An aspartate, lying on a helix between a leucine and a pair of histidines, marks the middle of this site on a glutathione S-transferase from Ferrimonas. The structures and binding effects described here are all inferred by computation, and none has been observed experimentally.

Target sequence: MILYTSDASPFARLVRILIQHLGLEVEERVVSPFEQDEELRQHNPLGKIPCLLTPLGALYDSALICRYLLAQVGTELDQEQQDWDRAQQAVLVDGLLDSAVALRMEQTREGEGTRSPFWSLRHQDTLHHGLMRLEGQPTALPSGNTLAAWRLLVLLEYLDFRHPKLAWRPLYPALERWWQSQRSPLTEATAPR

Starting minibinder, 63 residues: MSYDYDDLSEDALAAFVAWYYRGKKNGEFDVDISFLNPEDFRELLRRFYEEYPNGDYDPLFSR

The predicted pose of the binder on its target:
């Protein structure tokens, strides 16, 4: 199998964590987010990473890729398909990741004078609102070597990487304590750069 | 001044939203920032600038 990926992509990172945890042999093909990749576009019409090439064909997005990989080894790690509260939490965390990436895209426009302060405010409001909800329910936070736990850890570390001024650590101490308990050599090996 | 968010840099905007959510978490504010009317938004922004007049937001998260 071949994974189209980059070191900065949080959605690709989630797939990479899962691949490493499962001990799967997957060739990684790094693509530039600013270059048009003809081969990627032939496999994924959205032109986005991650994209996984399988004998079944190309799979995208990260959620479908993770479902595919978990189906190959069993479903013990796939709580998000067997528990509606976990499924809803996954949608929330992925939506917050989408807002964090959209906010990053607004920031890259600042030098060109095309930044939208309205959308920048909206994305930051969404991020803080979602983080405050997660903070308020610390016993509902996911744990262990699970896709749900990695999804949340990937979000929090992406905020450290791209949005340090959001400053989630001092505002959300239950999330900070949760993050300390969920760090592992696996998550450290895949940290964004 | 009577500023909306259009005049804020990304750093100032991020700090203002973080400041507001600290207030929500502490029970100082109960309205979501997107539901503030323009007059309340201006007043809160004025208070934020009075608290951080030099643009140094590091103290915002010191305890």
């Amino acid at each position: 199998m071949i994974l189209y990926t980059s070191d900065a992509s949080p959605f690709a990172r989630l797939v990479r964590i899962l691949i490493q945890h499962l001990g799967l042999e997957v060739e990684e093909r790094v693509v530039s987010p600013f270059e048009q990749d003809e081969e990627l576009r032939q496999h994924n019409p959205l032109g986005k990473i991650p994209c996984l090439l399988t004998p079944l064909g190309a799979l995208y997005d990260s959620a479908l890729i993770c479902r595919y990989l978990l189906a190959q080894v069993g479903t013990e790690l796939d709580q998000e398909q067997q528990d509606w509260d976990r499924a809803q939490q996954a949608v929330l965390v992925d939506g917050l990741l989408d807002s964090a990436v959209a906010l990053r895209m607004e920031q890259t426009r600042e030098g060109e004078g095309t930044r939208s302060p309205f959308w920048s405010l909206r994305h930051q409001d969404t991020l803080h609102h979602g983080l405050m909800r997660l903070e308020g329910q610390p016993t509902a936070l996911p744990s262990g070597n699970t896709l749900a736990a990695w999804r949340l850890l990937v979000l929090l570390e992406y905020l450290d990487f791209r949005h340090p001024k959001l400053a989630w650590r001092p505002l959300y101490p239950a999330l900070e304590r949760w993050w300390q308990s969920q760090r592992s050599p696996l998550t450290e090996a895949t940290a964004p750069r | 001044m009577s500023y909306d968010y259009d005049d804020l840099s990304e750093d100032a905007l991020a700090a203002f939203v973080a400041w507001y959510y600290r207030g929500k978490k502490n029970g100082e504010f109960d309205v979501d920032i997107s539901f503030l009317n323009p007059e309340d938004f201006r007043e809160l922004l004025r208070r934020f600038y009075e608290e951080y007049p030099n643009g140094d937001y590091d103290p915002l998260f010191s305890r």

That aspartate is the target's Asp125. The binder lays its first helix across the site, with loops and a second helix alongside. Each variant is compared with the parent sequence, meaning the best design so far, and mutations always refer to the binder.

The first variant, p.Ile33Pro, changes a loop residue that rests against the target's Leu121 and Asp125. The modelled interaction gets stronger, and this becomes the parent sequence. Pro33 keeps only the Asp125 contact, but binder Asp32 now packs there too, and Ser34 packs against both target residues. Proline restricts the backbone, which may settle its neighbours into place.

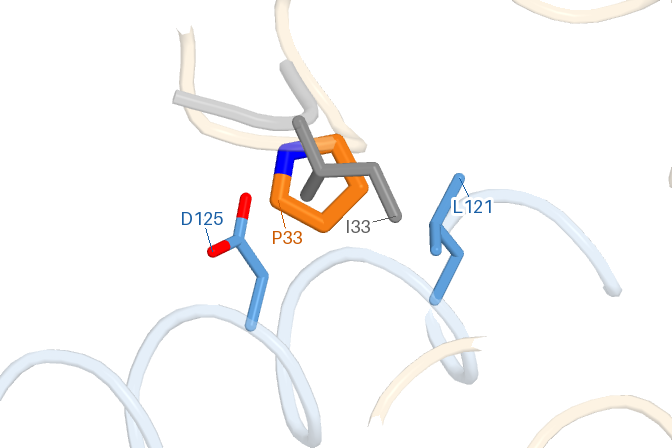
The p.Ile33Pro mutation beside Leu121 and Asp125, with the old side chain gray, the new one orange and target residues blue. Dashes in these pictures mark polar contacts in a single prediction; the text goes by what most predictions agree on, which may be fewer bonds.

In p.Tyr5Val/p.Leu13Ile, the outgoing loop tyrosine touches the target's Pro117, Phe118 and Leu121, and the first-helix leucine touches Ser120 and Leu121. The predicted effect is positive, so both mutations are carried forward. Val5 stays on Pro117 and Leu121, Ile13 adds Pro117, and binder Ser34 gains a backbone hydrogen bond with Arg122. Compact branched side chains may suit this nonpolar patch, though neither mutation is tested alone.

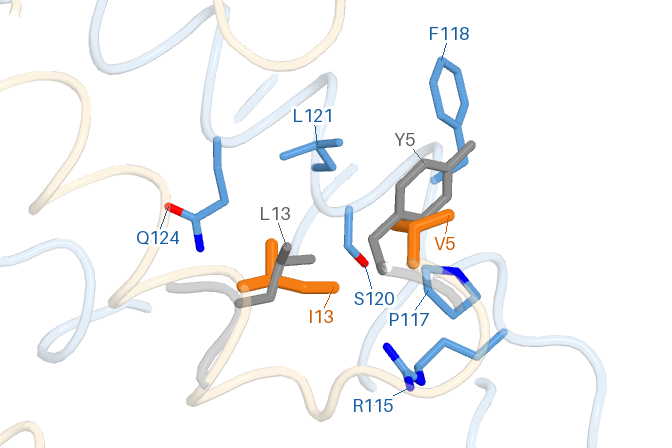
The p.Tyr5Val/p.Leu13Ile mutations near target Pro117, Phe118, Ser120 and Leu121.

The variant p.Ala14Glu/p.Tyr21Arg alters the first helix. Ala14 sits against the target's Lys165, while Tyr21 hydrogen-bonds to Asp125 and packs along it, His128, His129 and Met132. The result is a large predicted loss, with no reliable placement of the binder. Both new charges might seem to have partners nearby, but flexible arginine probably substitutes poorly for a flat ring, and the glutamate may share the blame.

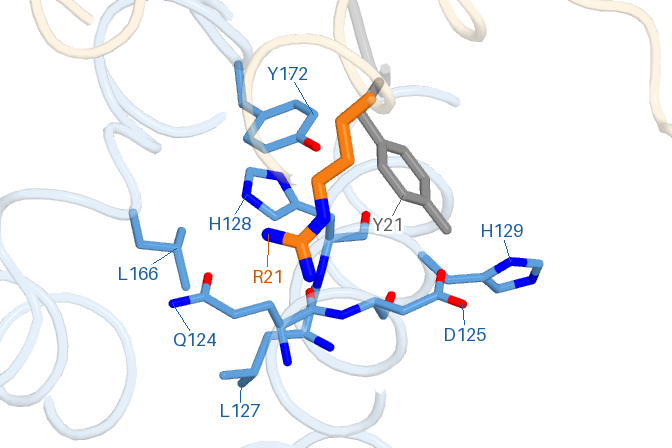
The p.Tyr21Arg mutation overlaid on the parent's pose, near target Asp125, His128 and His129.

Next comes p.Arg22Ile/p.Asp32Glu. The helical Arg22 leans on the target's Leu171, and the loop's Asp32 hydrogen-bonds to His129 while lying near the like-charged Asp125. The modelled interaction gets weaker. Ile22 still reaches Leu171, but Glu32 packs on Asp125 without the histidine bond, and binder Pro33 loses its Asp125 contact. The longer acid may disturb the loop, or isoleucine may fit the helix less well.

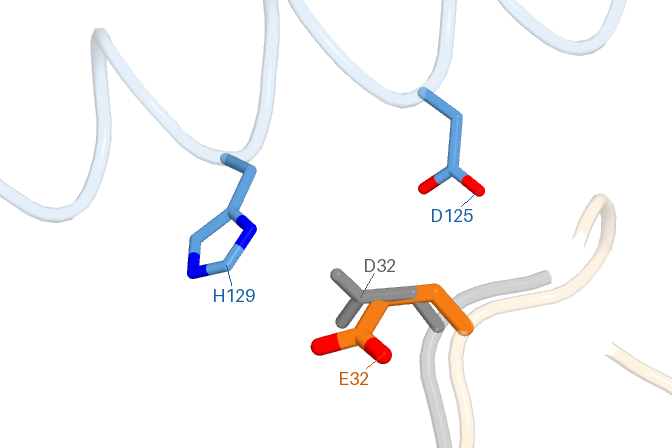
The p.Asp32Glu mutation beside target Asp125 and His129.

With p.Lys25Gln, the change falls on a first-helix lysine that touches the target's Met132 and hydrogen-bonds to the backbone of Leu171. Predicted binding is essentially unchanged, and the parent sequence stays. Gln25 keeps both interactions and adds Tyr172, suggesting that a long hydrogen-bond donor serves here without a positive charge.

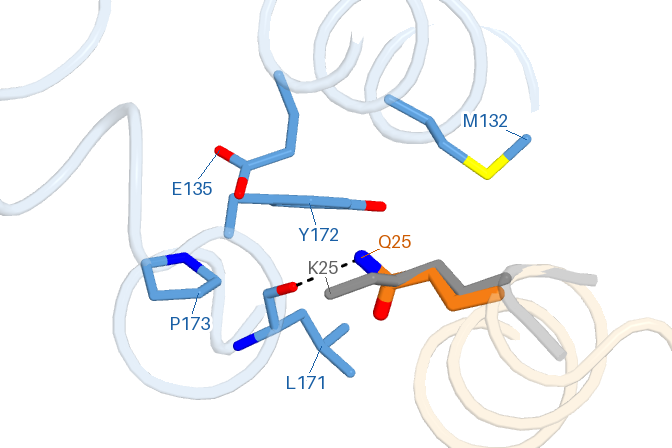
The p.Lys25Gln mutation among target Met132, Leu171 and Tyr172.

The pair p.Tyr21Asn/p.Ser34Trp replaces the tyrosine spanning the target's Asp125, His128, His129 and Met132, along with a loop serine that touches Leu121 and hydrogen-bonds to Arg122 and Asp125. It is predicted to diminish binding sharply, and no dependable bound arrangement emerges. Asparagine probably covers too little of the tyrosine's footprint, and tryptophan may crowd the serine's space. Either could be enough.

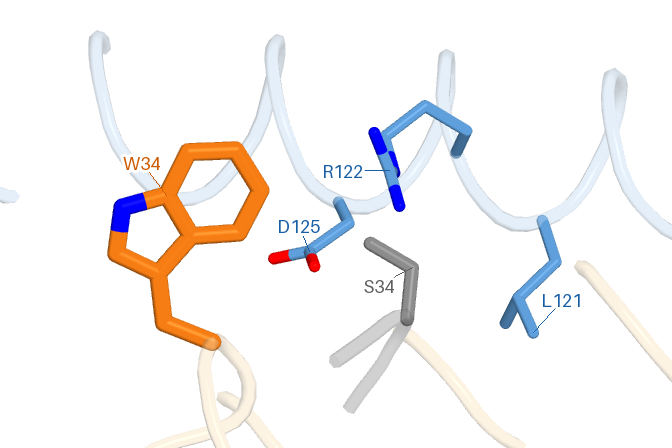
The p.Ser34Trp mutation superimposed on the parent's pose, beside target Leu121, Arg122 and Asp125.

In p.Asp32Gly, the binder gives up the loop side chain that bonds to the target's His129 and lies close to Asp125. The predicted effect is neutral, and the mutation is not kept. Gly32 only grazes Asp125, while binder Arg63 forms a salt bridge with Glu176. Relief from charge repulsion may offset the lost hydrogen bond.

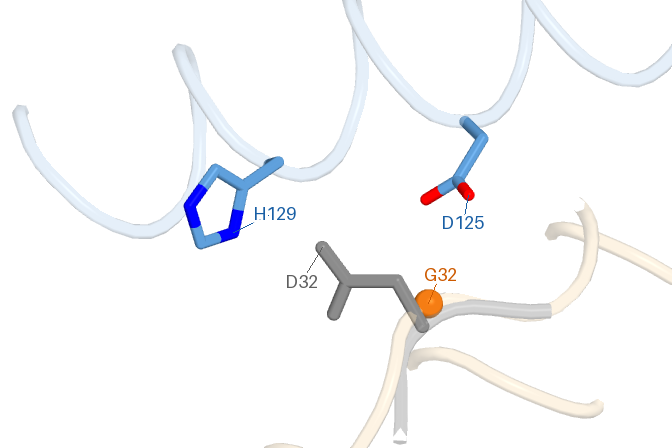
The p.Asp32Gly mutation next to target Asp125 and His129.

The variant p.Ala14Thr/p.Leu60Ala changes the helical alanine against the target's Lys165 and a tail leucine that only brushes Ala167 and Pro170. It is predicted to boost binding and becomes the parent sequence. Thr14 retains Lys165 and hydrogen-bonds to Gln124. Ala60 packs on Pro170, and binder Pro59 now meets Pro170 and Leu171, although Phe61 leaves Lys165. The added hydroxyl, a closer-fitting tail, or both could account for the gain.

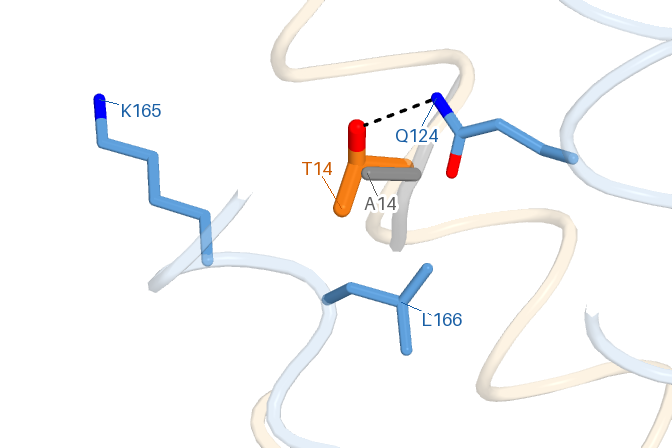
The p.Ala14Thr mutation near target Gln124, Lys165 and Leu166.

The mutation p.Asp6Ile affects a loop residue that scarcely reaches the target's Pro117. Here the predicted effect is negative. Ile6 makes no better contact, and although binder Ile13 gains Gln124, Ser34 loses its Leu121 packing and its hydrogen bonds to Arg122. Those losses may matter, but the contacts do not explain how this mutation causes them.

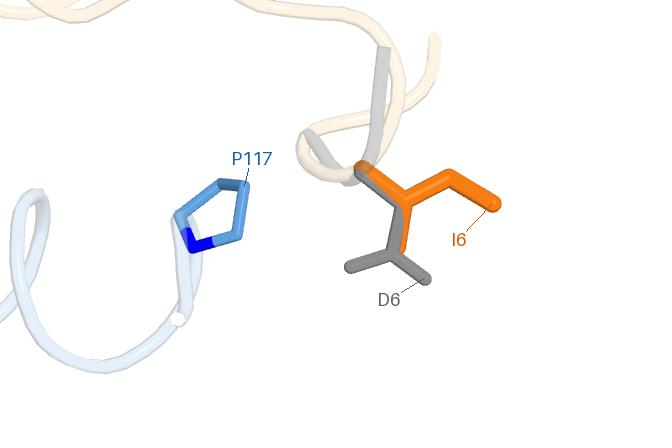
The p.Asp6Ile mutation beside target Pro117.

In p.Asp6Tyr/p.Lys25Gln, the same peripheral aspartate changes together with the lysine that contacts the target's Met132 and Leu171. The modelled interaction holds about level, so neither is adopted. Tyr6 packs on Pro117 and Phe118, and Gln25 keeps Met132 and the backbone bond but loses packing on Leu171. Binder Glu10 gains a bond to Gln124 while losing packing on Arg115. These exchanges may simply cancel.

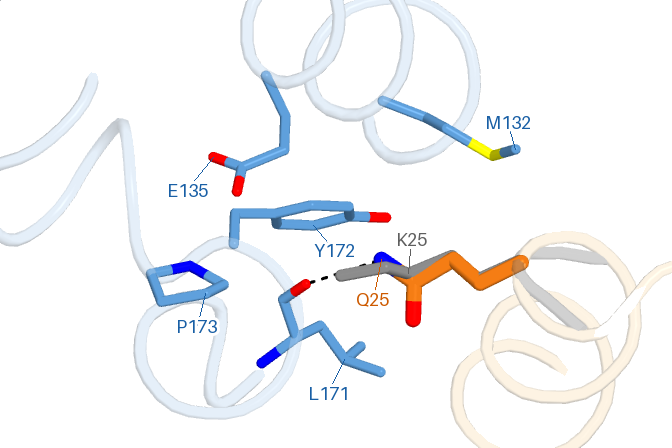
The p.Lys25Gln mutation with target Met132, Leu171 and Tyr172.

The variant p.Phe35Asp/p.Phe41Tyr replaces a loop phenylalanine lying on the target's Arg122 and a second-helix phenylalanine lying on Leu121. A large predicted loss follows. Tyr41 still meets Leu121, but Asp35 finds no lasting partner, and binder Asp32 loses its Asp125 and His129 contacts. The Phe35 ring may support the loop as well as cover the arginine, though the new hydroxyl at position 41 could also be unfavourable.

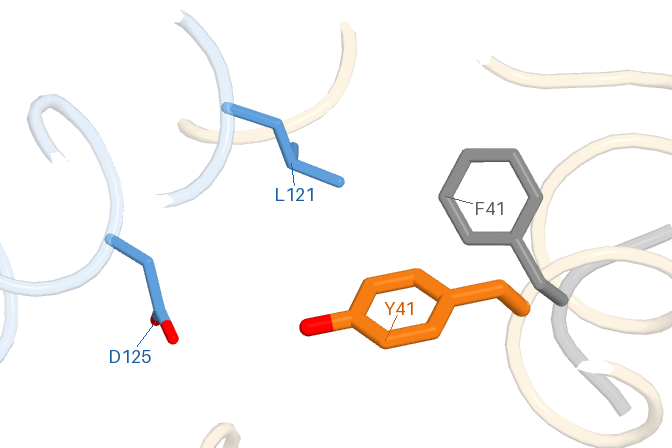
The p.Phe41Tyr mutation near target Leu121 and Asp125.

For p.Asp11Glu/p.Tyr21Trp, the original residues are a first-helix aspartate that packs and forms a salt bridge with the target's Lys165, and the tyrosine bonded to both the side chain and backbone of Asp125. The modelled interaction weakens. Glu11 keeps the salt bridge without the packing. Trp21 retains His128, His129, Met132 and the side-chain bond to Asp125, but loses the backbone bond and packing there. An aromatic ring appears to preserve the pose, with a poorer fit at one or both positions.

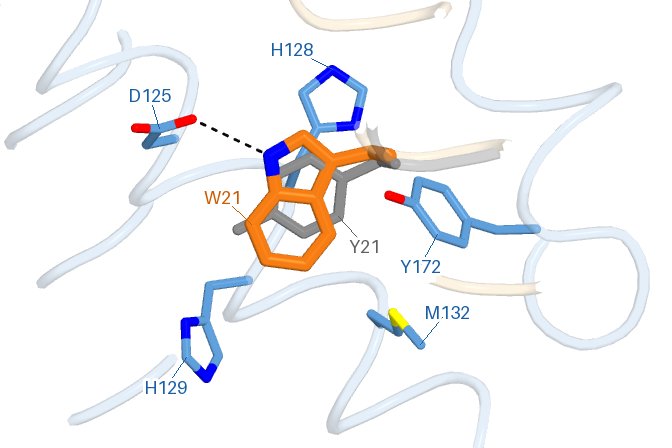
The p.Tyr21Trp mutation against target Asp125, His128, His129 and Met132.

The combination p.Glu10Leu/p.Tyr21Arg replaces that tyrosine along with a first-helix glutamate, which forms a salt bridge with the target's Arg115 and hydrogen-bonds to Gln107 and Ser120. The predicted effect is strongly negative, leaving the binder's position uncertain. Leucine cannot make those polar interactions, but Arg21 also appears in an earlier large predicted loss, so the cost of removing Glu10 remains unknown.

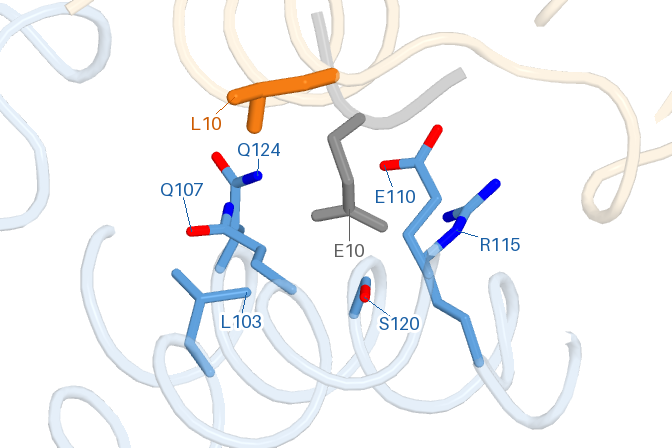
The p.Glu10Leu mutation laid over the parent's pose, near target Gln107, Arg115 and Ser120.

In p.Asp6Glu/p.Arg22Gln, the aspartate at the fringe of the target's Pro117 and the arginine resting on Leu171 both change. There is no appreciable predicted gain or loss, and the parent sequence stands. Glu6 only skims Pro117 and Phe118, while Gln22 keeps Leu171. That contact probably relies on the side chain's carbon stem more than its charge.

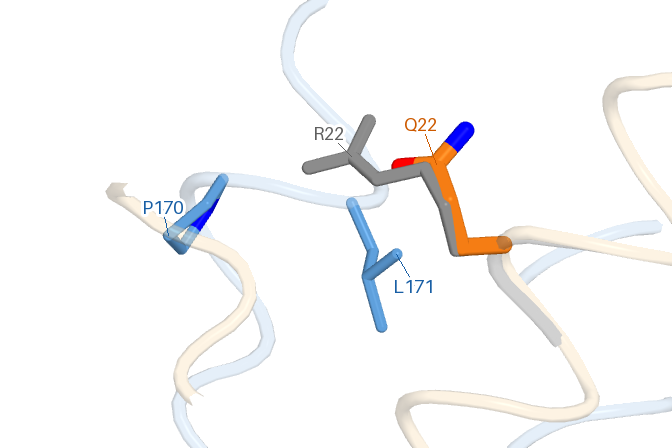
The p.Arg22Gln mutation beside target Pro170 and Leu171.

The mutation p.Asp32Gly returns on the current parent sequence, where Asp32 packs against the target's Asp125 and bonds to His129. Again the predicted effect is neutral. Gly32 has little contact with Asp125, and binder Pro33 picks up Leu121, supporting the inference that this acidic side chain is dispensable.

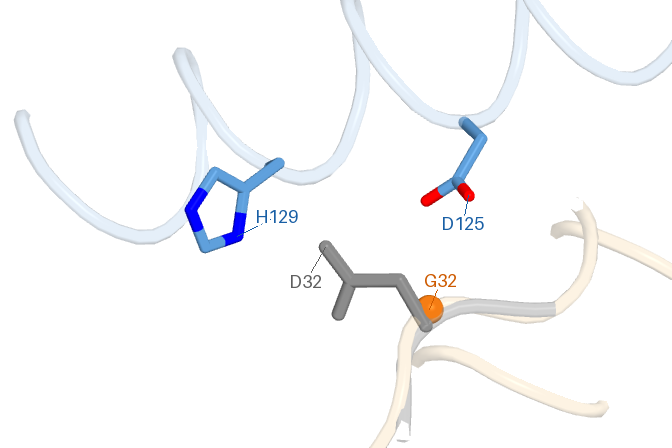
The p.Asp32Gly mutation with target Asp125 and His129.

The best design overall is therefore p.Tyr5Val/p.Leu13Ile/p.Ala14Thr/p.Ile33Pro/p.Leu60Ala. It shows a large predicted gain over the starting binder, with a confidently modelled interface.

Final sequence: MSYDVDDLSEDAITAFVAWYYRGKKNGEFDVDPSFLNPEDFRELLRRFYEEYPNGDYDPAFSR

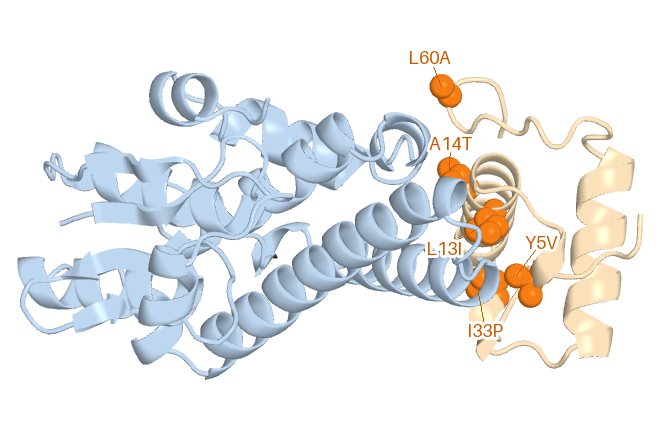
The whole final complex, with the target pale blue, the binder pale orange and side chains that differ from the start as orange spheres.

Around the target's Asp125, the predictions favor tyrosine at binder position 21, bonding to the aspartate while covering His128, His129 and Met132. Every variant replacing it fares worse in prediction, though each carries a second mutation. Beside it, they favor a loop with proline at 33, a small hydrogen-bonding serine at 34 and phenylalanine at 35 against Arg122.

The target's Pro117, Phe118 and Leu121 appear to suit nonpolar side chains, supplied by binder Val5, Ile13 and Phe41. The favored design also keeps acids at 10 and 11 for Arg115 and Lys165, places threonine at 14 to bond with Gln124, and has a small alanine at 60 against Pro170. Binder positions 22 and 25 accept glutamine and position 32 accepts glycine with little predicted change.

The predictions argue against isoleucine at 6 and, on the evidence of paired mutations, against losing the ring at 21, adding bulk at 34 or putting an acid at 35. An opposite charge nearby on the target is not reason enough to give up a well-packed aromatic side chain.